Client: What is the target, and where is its binding site?

Consultant: It is a bacterial DUF4258 domain-containing protein, or possibly one domain of it. The site spans several strands, nearby loops and a helical stretch, mixing hydrophobic and charged side chains.

Client: Here is the target sequence: MTFPVLVQSQLDGLVRLTRERWKHIEEKIQKGERRPDITMITQTLKDPEEIRASNHDPEVHLYYRAYGSRWSVVVIKHDPHGSFVLTAYMADRVKQGGLLWRKS

And this is the starting design, a 77-residue minibinder: MSDEELRRYFSEEEYRRLREEAGREYPDLIRELGISLEEFVDALLRFILIISEQSDSGEIDWDGAVSYVEDRFRLSR

The two are predicted to dock like this:
Amino acid sequence: MTFPVLVQSQLDGLVRLTRERWKHIEEKIQKGERRPDITMITQTLKDPEEIRASNHDPEVHLYYRAYGSRWSVVVIKHDPHGSFVLTAYMADRVKQGGLLWRKS
Amino acid sequence: MSDEELRRYFSEEEYRRLREEAGREYPDLIRELGISLEEFVDALLRFILIISEQSDSGEIDWDGAVSYVEDRFRLSR
């Protein structure tokens, strides 16, 4: 697999997933944490159900995609040099935040 | 949100423990970024709030937090 993985996102252009970020997520999965794998991260960026802006940092966007009763959440940051994945996790519900986009 | 408003979400004990841990674990990174320990800690607290707003877990994603802090200050120079 070639890094960085570049994903055309729904709202934020090309989003990069670096080897360092994926390695840290992968290590958490290997320790038994429930986290989106690289397929789920890619799908969540390409085809989210909702995208929300963080209440604490407007340059942070959260992409949500439903997987059964849980949500894949991919947290990205937009900066002048492009967007990149900060982290990803599974959540029980979509929490409130500034709605940027919702799938119709 | 100001850094002062941000700190109100955390107890003095939580802030002190985070400050001590950050200073012990990331001194080289703080030096490379050219910022104070307080600035580093305030950015960590902001990331923690971002994640806690979207997750019910109290567990800190340190690798994500450090990445967020690095990006937050990389362009300040």

How should I read your answers?

Consultant: All structures and outcomes here are computed, not measured. Each trial makes substitutions in the binder and is compared with the template, the best design so far.

Client: What does methionine in place of Tyr68, in the fourth helix, do?

Consultant: It scores level with the template. A flexible thioether replaces an aromatic ring, but neither design is placed reliably on the target, so there are no trustworthy contacts to compare. Tyrosine stays.

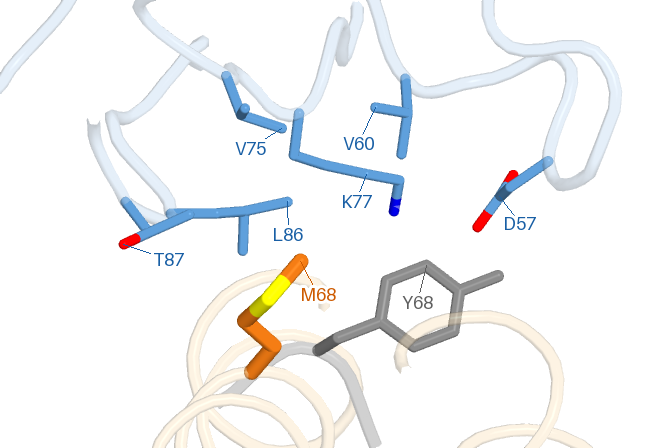
Methionine in place of Tyr68 near the target's Asp57, Lys77 and Leu86, with the old side chain gray, the new one orange and target residues blue. Each close-up shows one of several predicted models, with close polar atoms joined by dashes; only those that persist from model to model count as bonds in the text.

Client: And tyrosine in place of Phe47 with methionine in place of Leu49, both in the third helix?

Consultant: The calculation disfavors the pair, so it is dropped. One adds a hydroxyl and the other removes a branch, but the binder's position is uncertain and neither can be singled out.

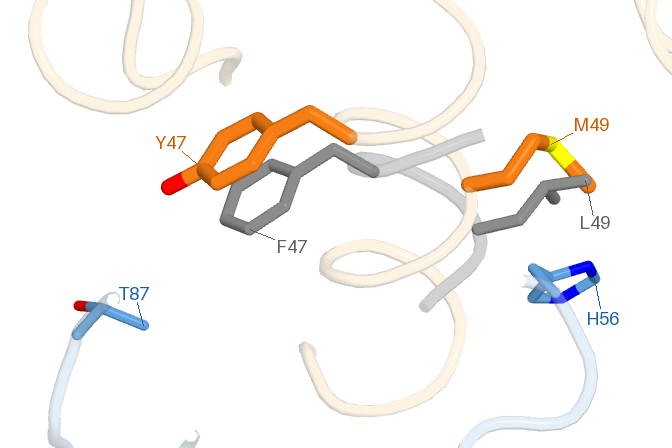
Tyrosine in place of Phe47 and methionine in place of Leu49, with the target's His56 and Thr87.

Client: What about methionine in place of Leu75, in the fourth helix?

Consultant: No real change in binding is predicted. One hydrophobic side chain replaces another, the docking remains unresolved, and leucine is kept.

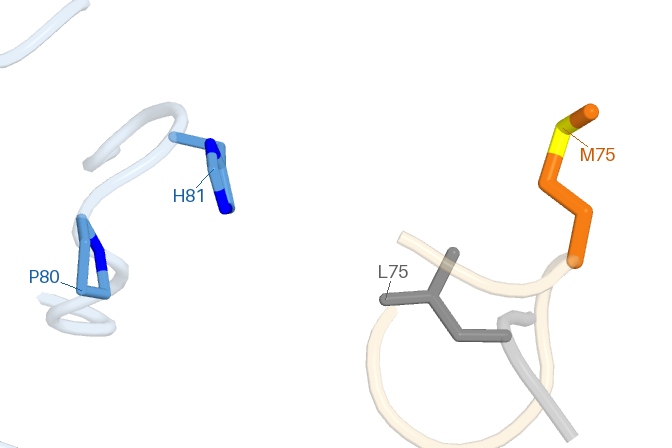
Methionine in place of Leu75, with the target's Pro80 and His81.

Client: Glutamate in place of Asp71, in the same helix?

Consultant: That is expected to hurt, so aspartate stays. The charge is the same and the reach longer, but without a dependable model of either complex, contacts cannot explain the drop.

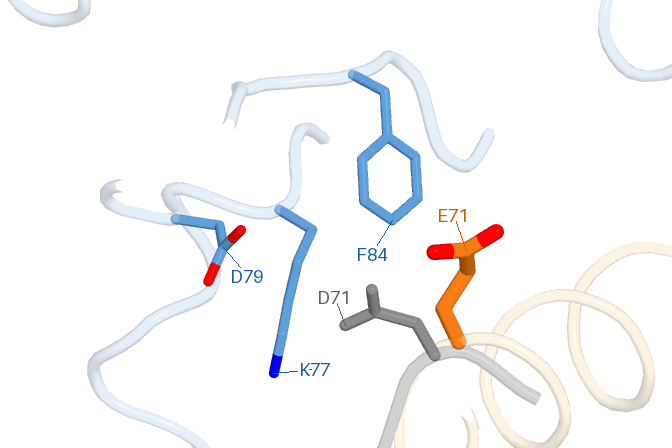
Glutamate in place of Asp71, with the target's Lys77, Asp79 and Phe84.

Client: How about isoleucine in place of Glu53, in the loop between the third and fourth helices?

Consultant: It scores below the template and is discarded. A branched hydrocarbon replaces an acid, though neither has a reliable target partner that would tell us why this matters.

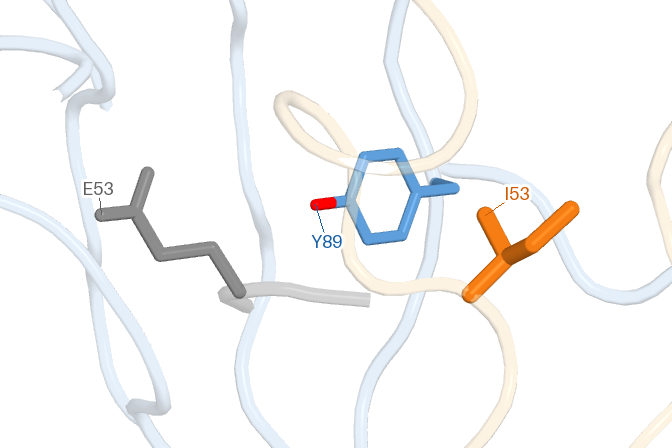
Isoleucine in place of Glu53 near the target's Tyr89, with the old binder overlaid on the new pose.

Client: And glutamine in place of Glu53, plus valine in place of Asp63 in the fourth helix?

Consultant: The calculation is about indifferent. Removing both negative charges leaves the binder's placement unsettled, and the template is unchanged.

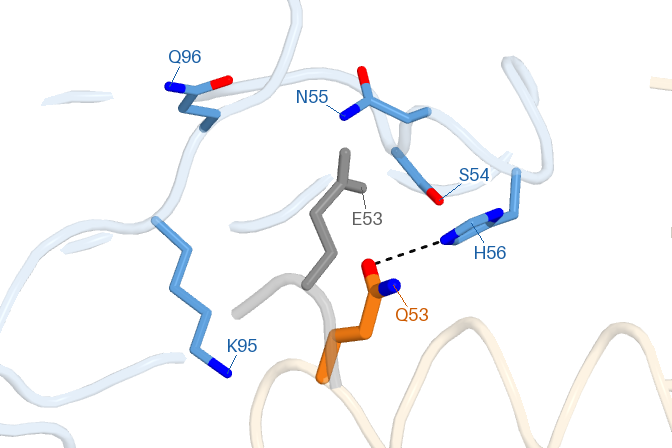
Glutamine in place of Glu53, with the target's Ser54, Asn55, His56 and Lys95.

Client: What of glutamate in place of the loop's Gln54, with serine in place of Leu75?

Consultant: Together they are expected neither to help nor to hurt. The loop gains a charge and the helix loses a hydrophobic group, with no credible interface before or after. Neither is kept.

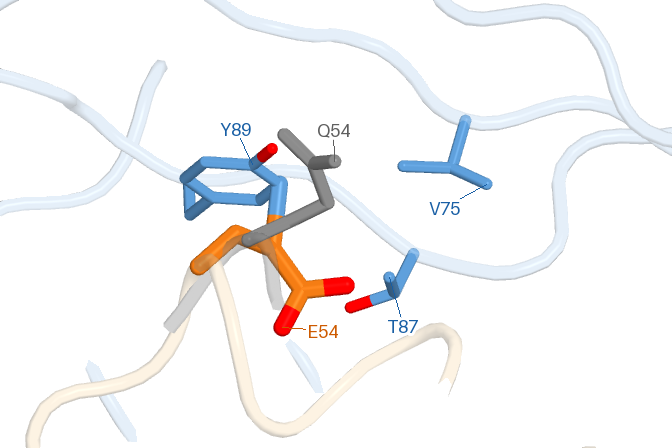
Glutamate in place of Gln54 near the target's Val75, Thr87 and Tyr89, with the old binder overlaid on the new pose.

Client: Valine in place of Ile51, in the third helix, and valine in place of Ser67, in the fourth?

Consultant: This pair is predicted to improve binding and becomes the template. The binder now has a well-defined position, with Val51 against the target's Thr87 and Val67 against its Phe84. Compact hydrophobic groups plausibly suit these strand residues, but the credit cannot be divided between the substitutions.

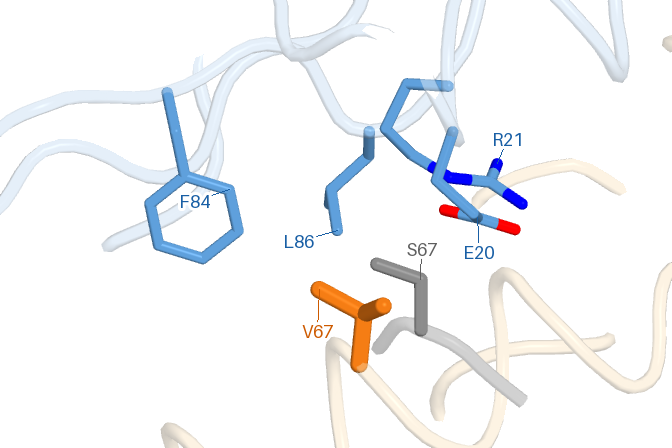
Valine in place of Ser67, with the target's Arg21, Phe84 and Leu86.

Client: What happens with glycine in place of Arg72, in the fourth helix?

Consultant: It is predicted to destabilize the complex severely. Arg72 forms a salt bridge with the target's Asp57, whereas the glycine variant cannot be docked with confidence. Losing the charge pair may be responsible, and glycine's flexibility could also weaken the helix. Arginine stays.

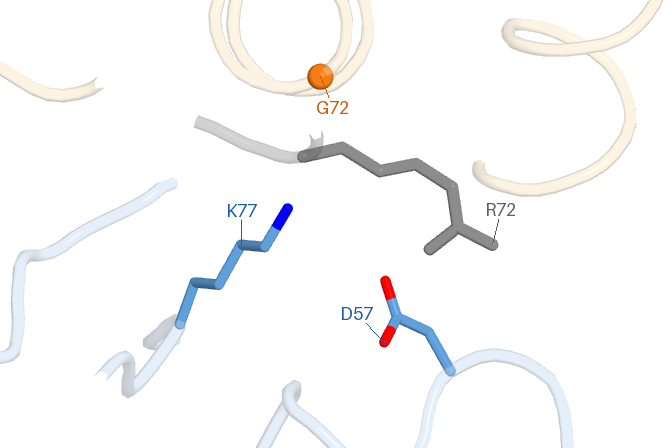
Glycine in place of Arg72, with the target's Asp57 and Lys77.

Client: And glutamine in place of Asp61, in the loop before that helix?

Consultant: The calculation disfavors it. Asp61 makes a salt bridge with the target's Arg21 and both touches and hydrogen-bonds to its His24. With glutamine the placement becomes uncertain, suggesting that this basic patch prefers an acid to a longer, neutral amide. Aspartate is retained.

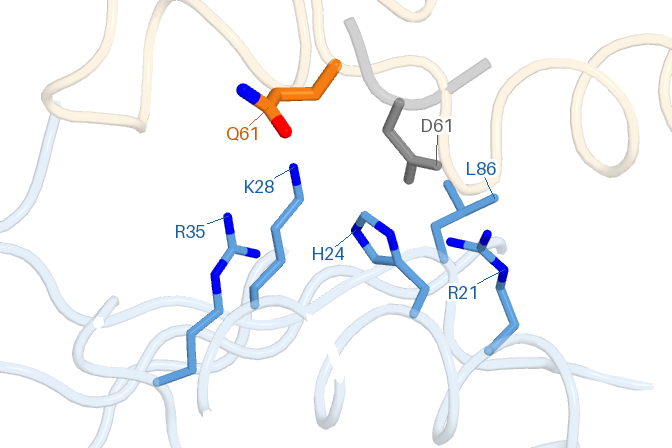
Glutamine in place of Asp61 near the target's Arg21, His24 and Lys28, with the variant overlaid on the earlier design's pose.

Client: Tyrosine in place of Val67?

Consultant: That scores far below the template. Valine rests against the target's Phe84, while tyrosine leaves the binder without a reliable position. The ring is probably too bulky for the space, so valine remains.

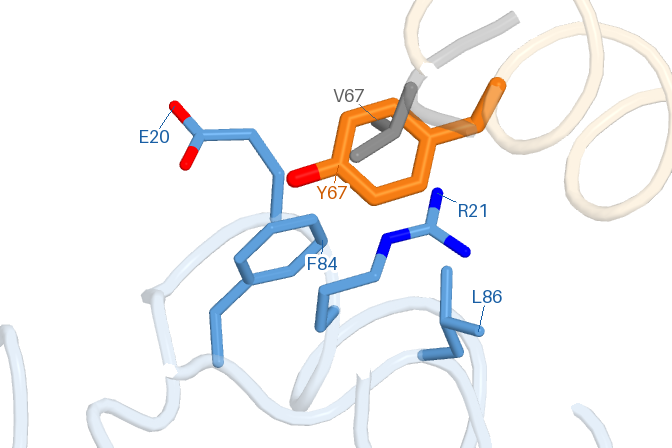
Tyrosine in place of Val67, with the target's Arg21, Phe84 and Leu86.

Client: What about alanine in place of Gly64, in the fourth helix?

Consultant: It is strongly favored by the calculation and joins the template. Glycine only grazes the target's Arg21, while alanine also brushes Leu86 and Thr87. The binder shifts, bringing its Val51 and Ser55 against the target's Tyr89 and its Glu53 into a hydrogen bond with the target's Asn55. Glu53 leaves the target's Lys95, and the binder's Glu59 and Asp61 lose their salt bridges to the target's Lys28 and Arg21, respectively.

Alanine's own contacts are light, so the gain may come from a steadier helix and a better overall fit.

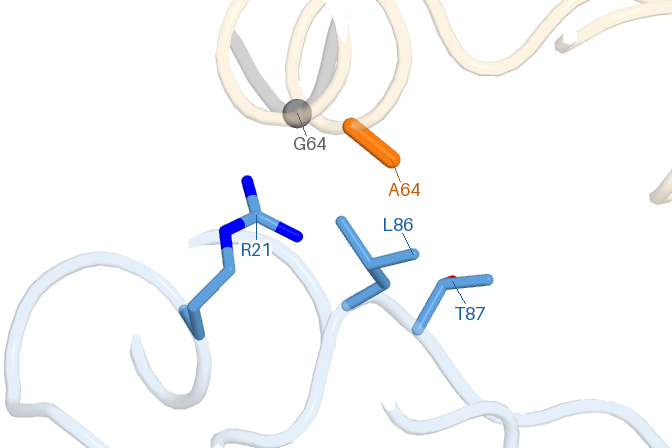
Alanine in place of Gly64, with the target's Arg21, Leu86 and Thr87.

Client: And glycine in place of Glu53?

Consultant: This is predicted to stabilize the complex and is carried forward. Glutamate hydrogen-bonds to the target's Ser54, Asn55 and His56 and lies against that histidine, whereas glycine has no lasting contact. Elsewhere, the backbone of the binder's Leu49 gains a hydrogen bond to the target's Lys95. The binder's Asp56 settles against the target's Met90, with a hydrogen bond between their backbones, while its Gln54 leaves the target's Leu62.

Glycine may let the loop bend into a better shape. Isoleucine and glutamine lack that freedom, although their trials use an earlier template.

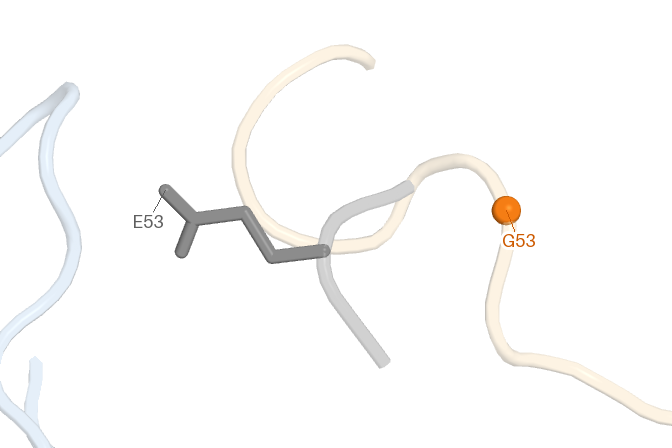
Glycine in place of Glu53, with the old binder overlaid on the new pose and no target residue close enough to draw.

Client: What does glycine in place of Ala64 do in this template?

Consultant: It is expected to hurt badly. Alanine now sits against the target's Thr87, but glycine only skims its Arg21, and the binder moves. The binder's Val51 loses the target's Tyr89, and its Ser52 loses a backbone hydrogen bond to the target's Lys95. Its Ile50 slides from the target's Ser54 to Asp57, and its Asp61 meets the target's His24.

Alanine is kept. Its advantage in both templates suggests that the methyl group helps seat the whole binder.

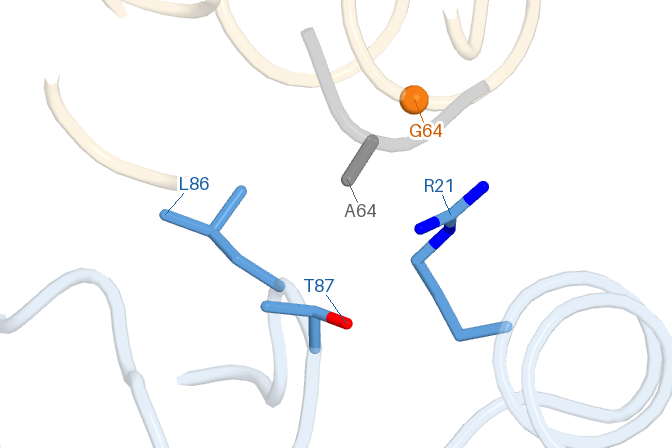
Glycine in place of Ala64, with the target's Arg21, Leu86 and Thr87.

Client: Alanine in place of Arg19, in the second helix?

Consultant: Predicted binding is essentially unchanged. Neither side chain stays in touch with the target, which probably explains it. The template keeps arginine.

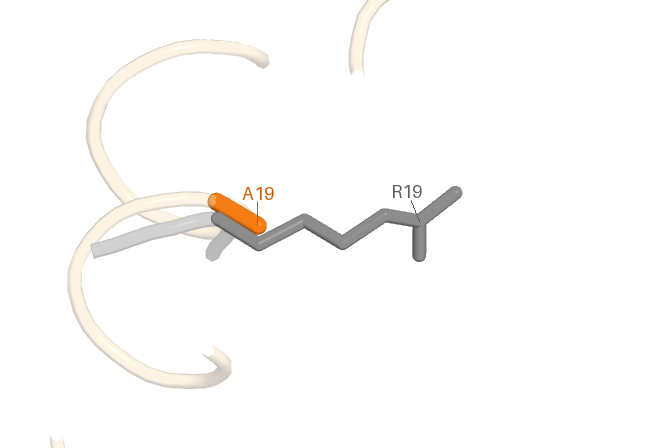
Alanine in place of Arg19, with no target residue close enough to draw.

Client: And serine in place of Gln54?

Consultant: That is predicted to impair binding, so glutamine stays. Gln54 hydrogen-bonds to the target's Tyr64 and Tyr89 and leans on Tyr89 and Lys95. Serine keeps only the touch on Tyr89, probably because it is too short to reach further.

The backbones of the binder's Leu49 and Ser52 also lose their hydrogen bonds to the target's Lys95, and its Ile50 leaves the target's Ser54. The binder's Phe47 meets the target's Leu86 and its Asp61 pairs with the target's Lys28, but these gains apparently do not compensate.

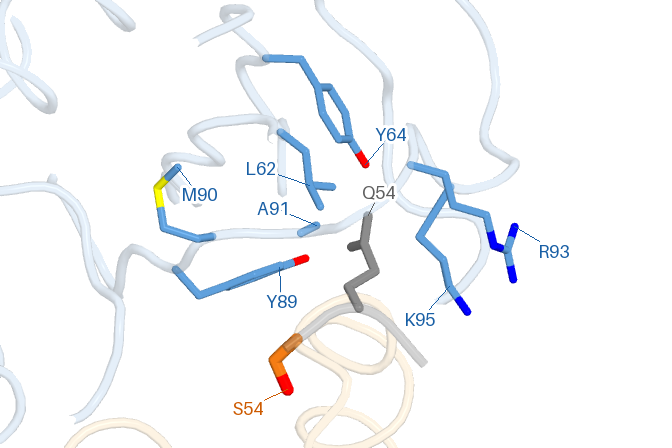
Serine in place of Gln54, with the target's Tyr64, Tyr89 and Lys95.

Client: Which design comes out best overall?

Consultant: The one carrying Val51, Gly53, Ala64 and Val67. It scores far above the start and has a confidently predicted interface. Its sequence is: MSDEELRRYFSEEEYRRLREEAGREYPDLIRELGISLEEFVDALLRFILIVSGQSDSGEIDWDAAVVYVEDRFRLSR

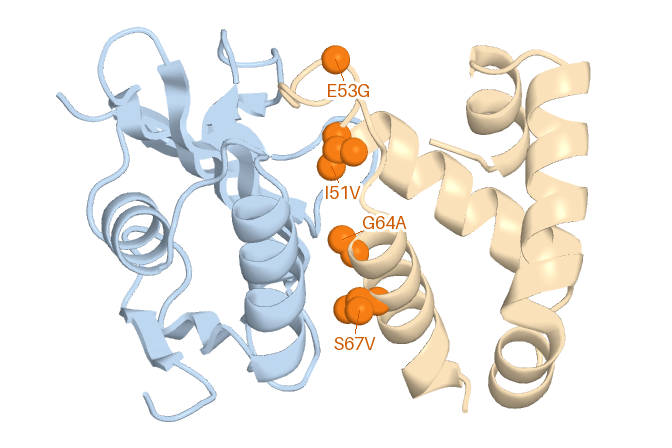
The final complex, with the target pale blue, the binder pale orange and the side chains that differ from the start as orange spheres.

Client: So what does this target want from a binder?

Consultant: The predictions favor small hydrophobic side chains against its strands. That means alanine at binder position 64 on the target's Thr87, and the jointly introduced valines at 51, on its Tyr89, and 67, on its Arg21, Phe84 and Leu86. In the binder's loop, they favor a flexible glycine at 53 and a glutamine at 54 that reaches the target's Tyr64 and Tyr89.

They also favor complementary charges: the binder's Arg72 with the target's Asp57, and its Asp61 by the basic patch, where it finally pairs with the target's Arg35. In the final model, the binder's Asp56 pairs with the target's Arg70, Asp63 with its Arg21 and Lys28, and Asp71 with its Lys77, though no trial tests these particular bridges.

The calculation argues against a bulky ring at binder position 67, glycine at 64 or 72, a neutral amide at 61, and a side chain as short as serine at 54.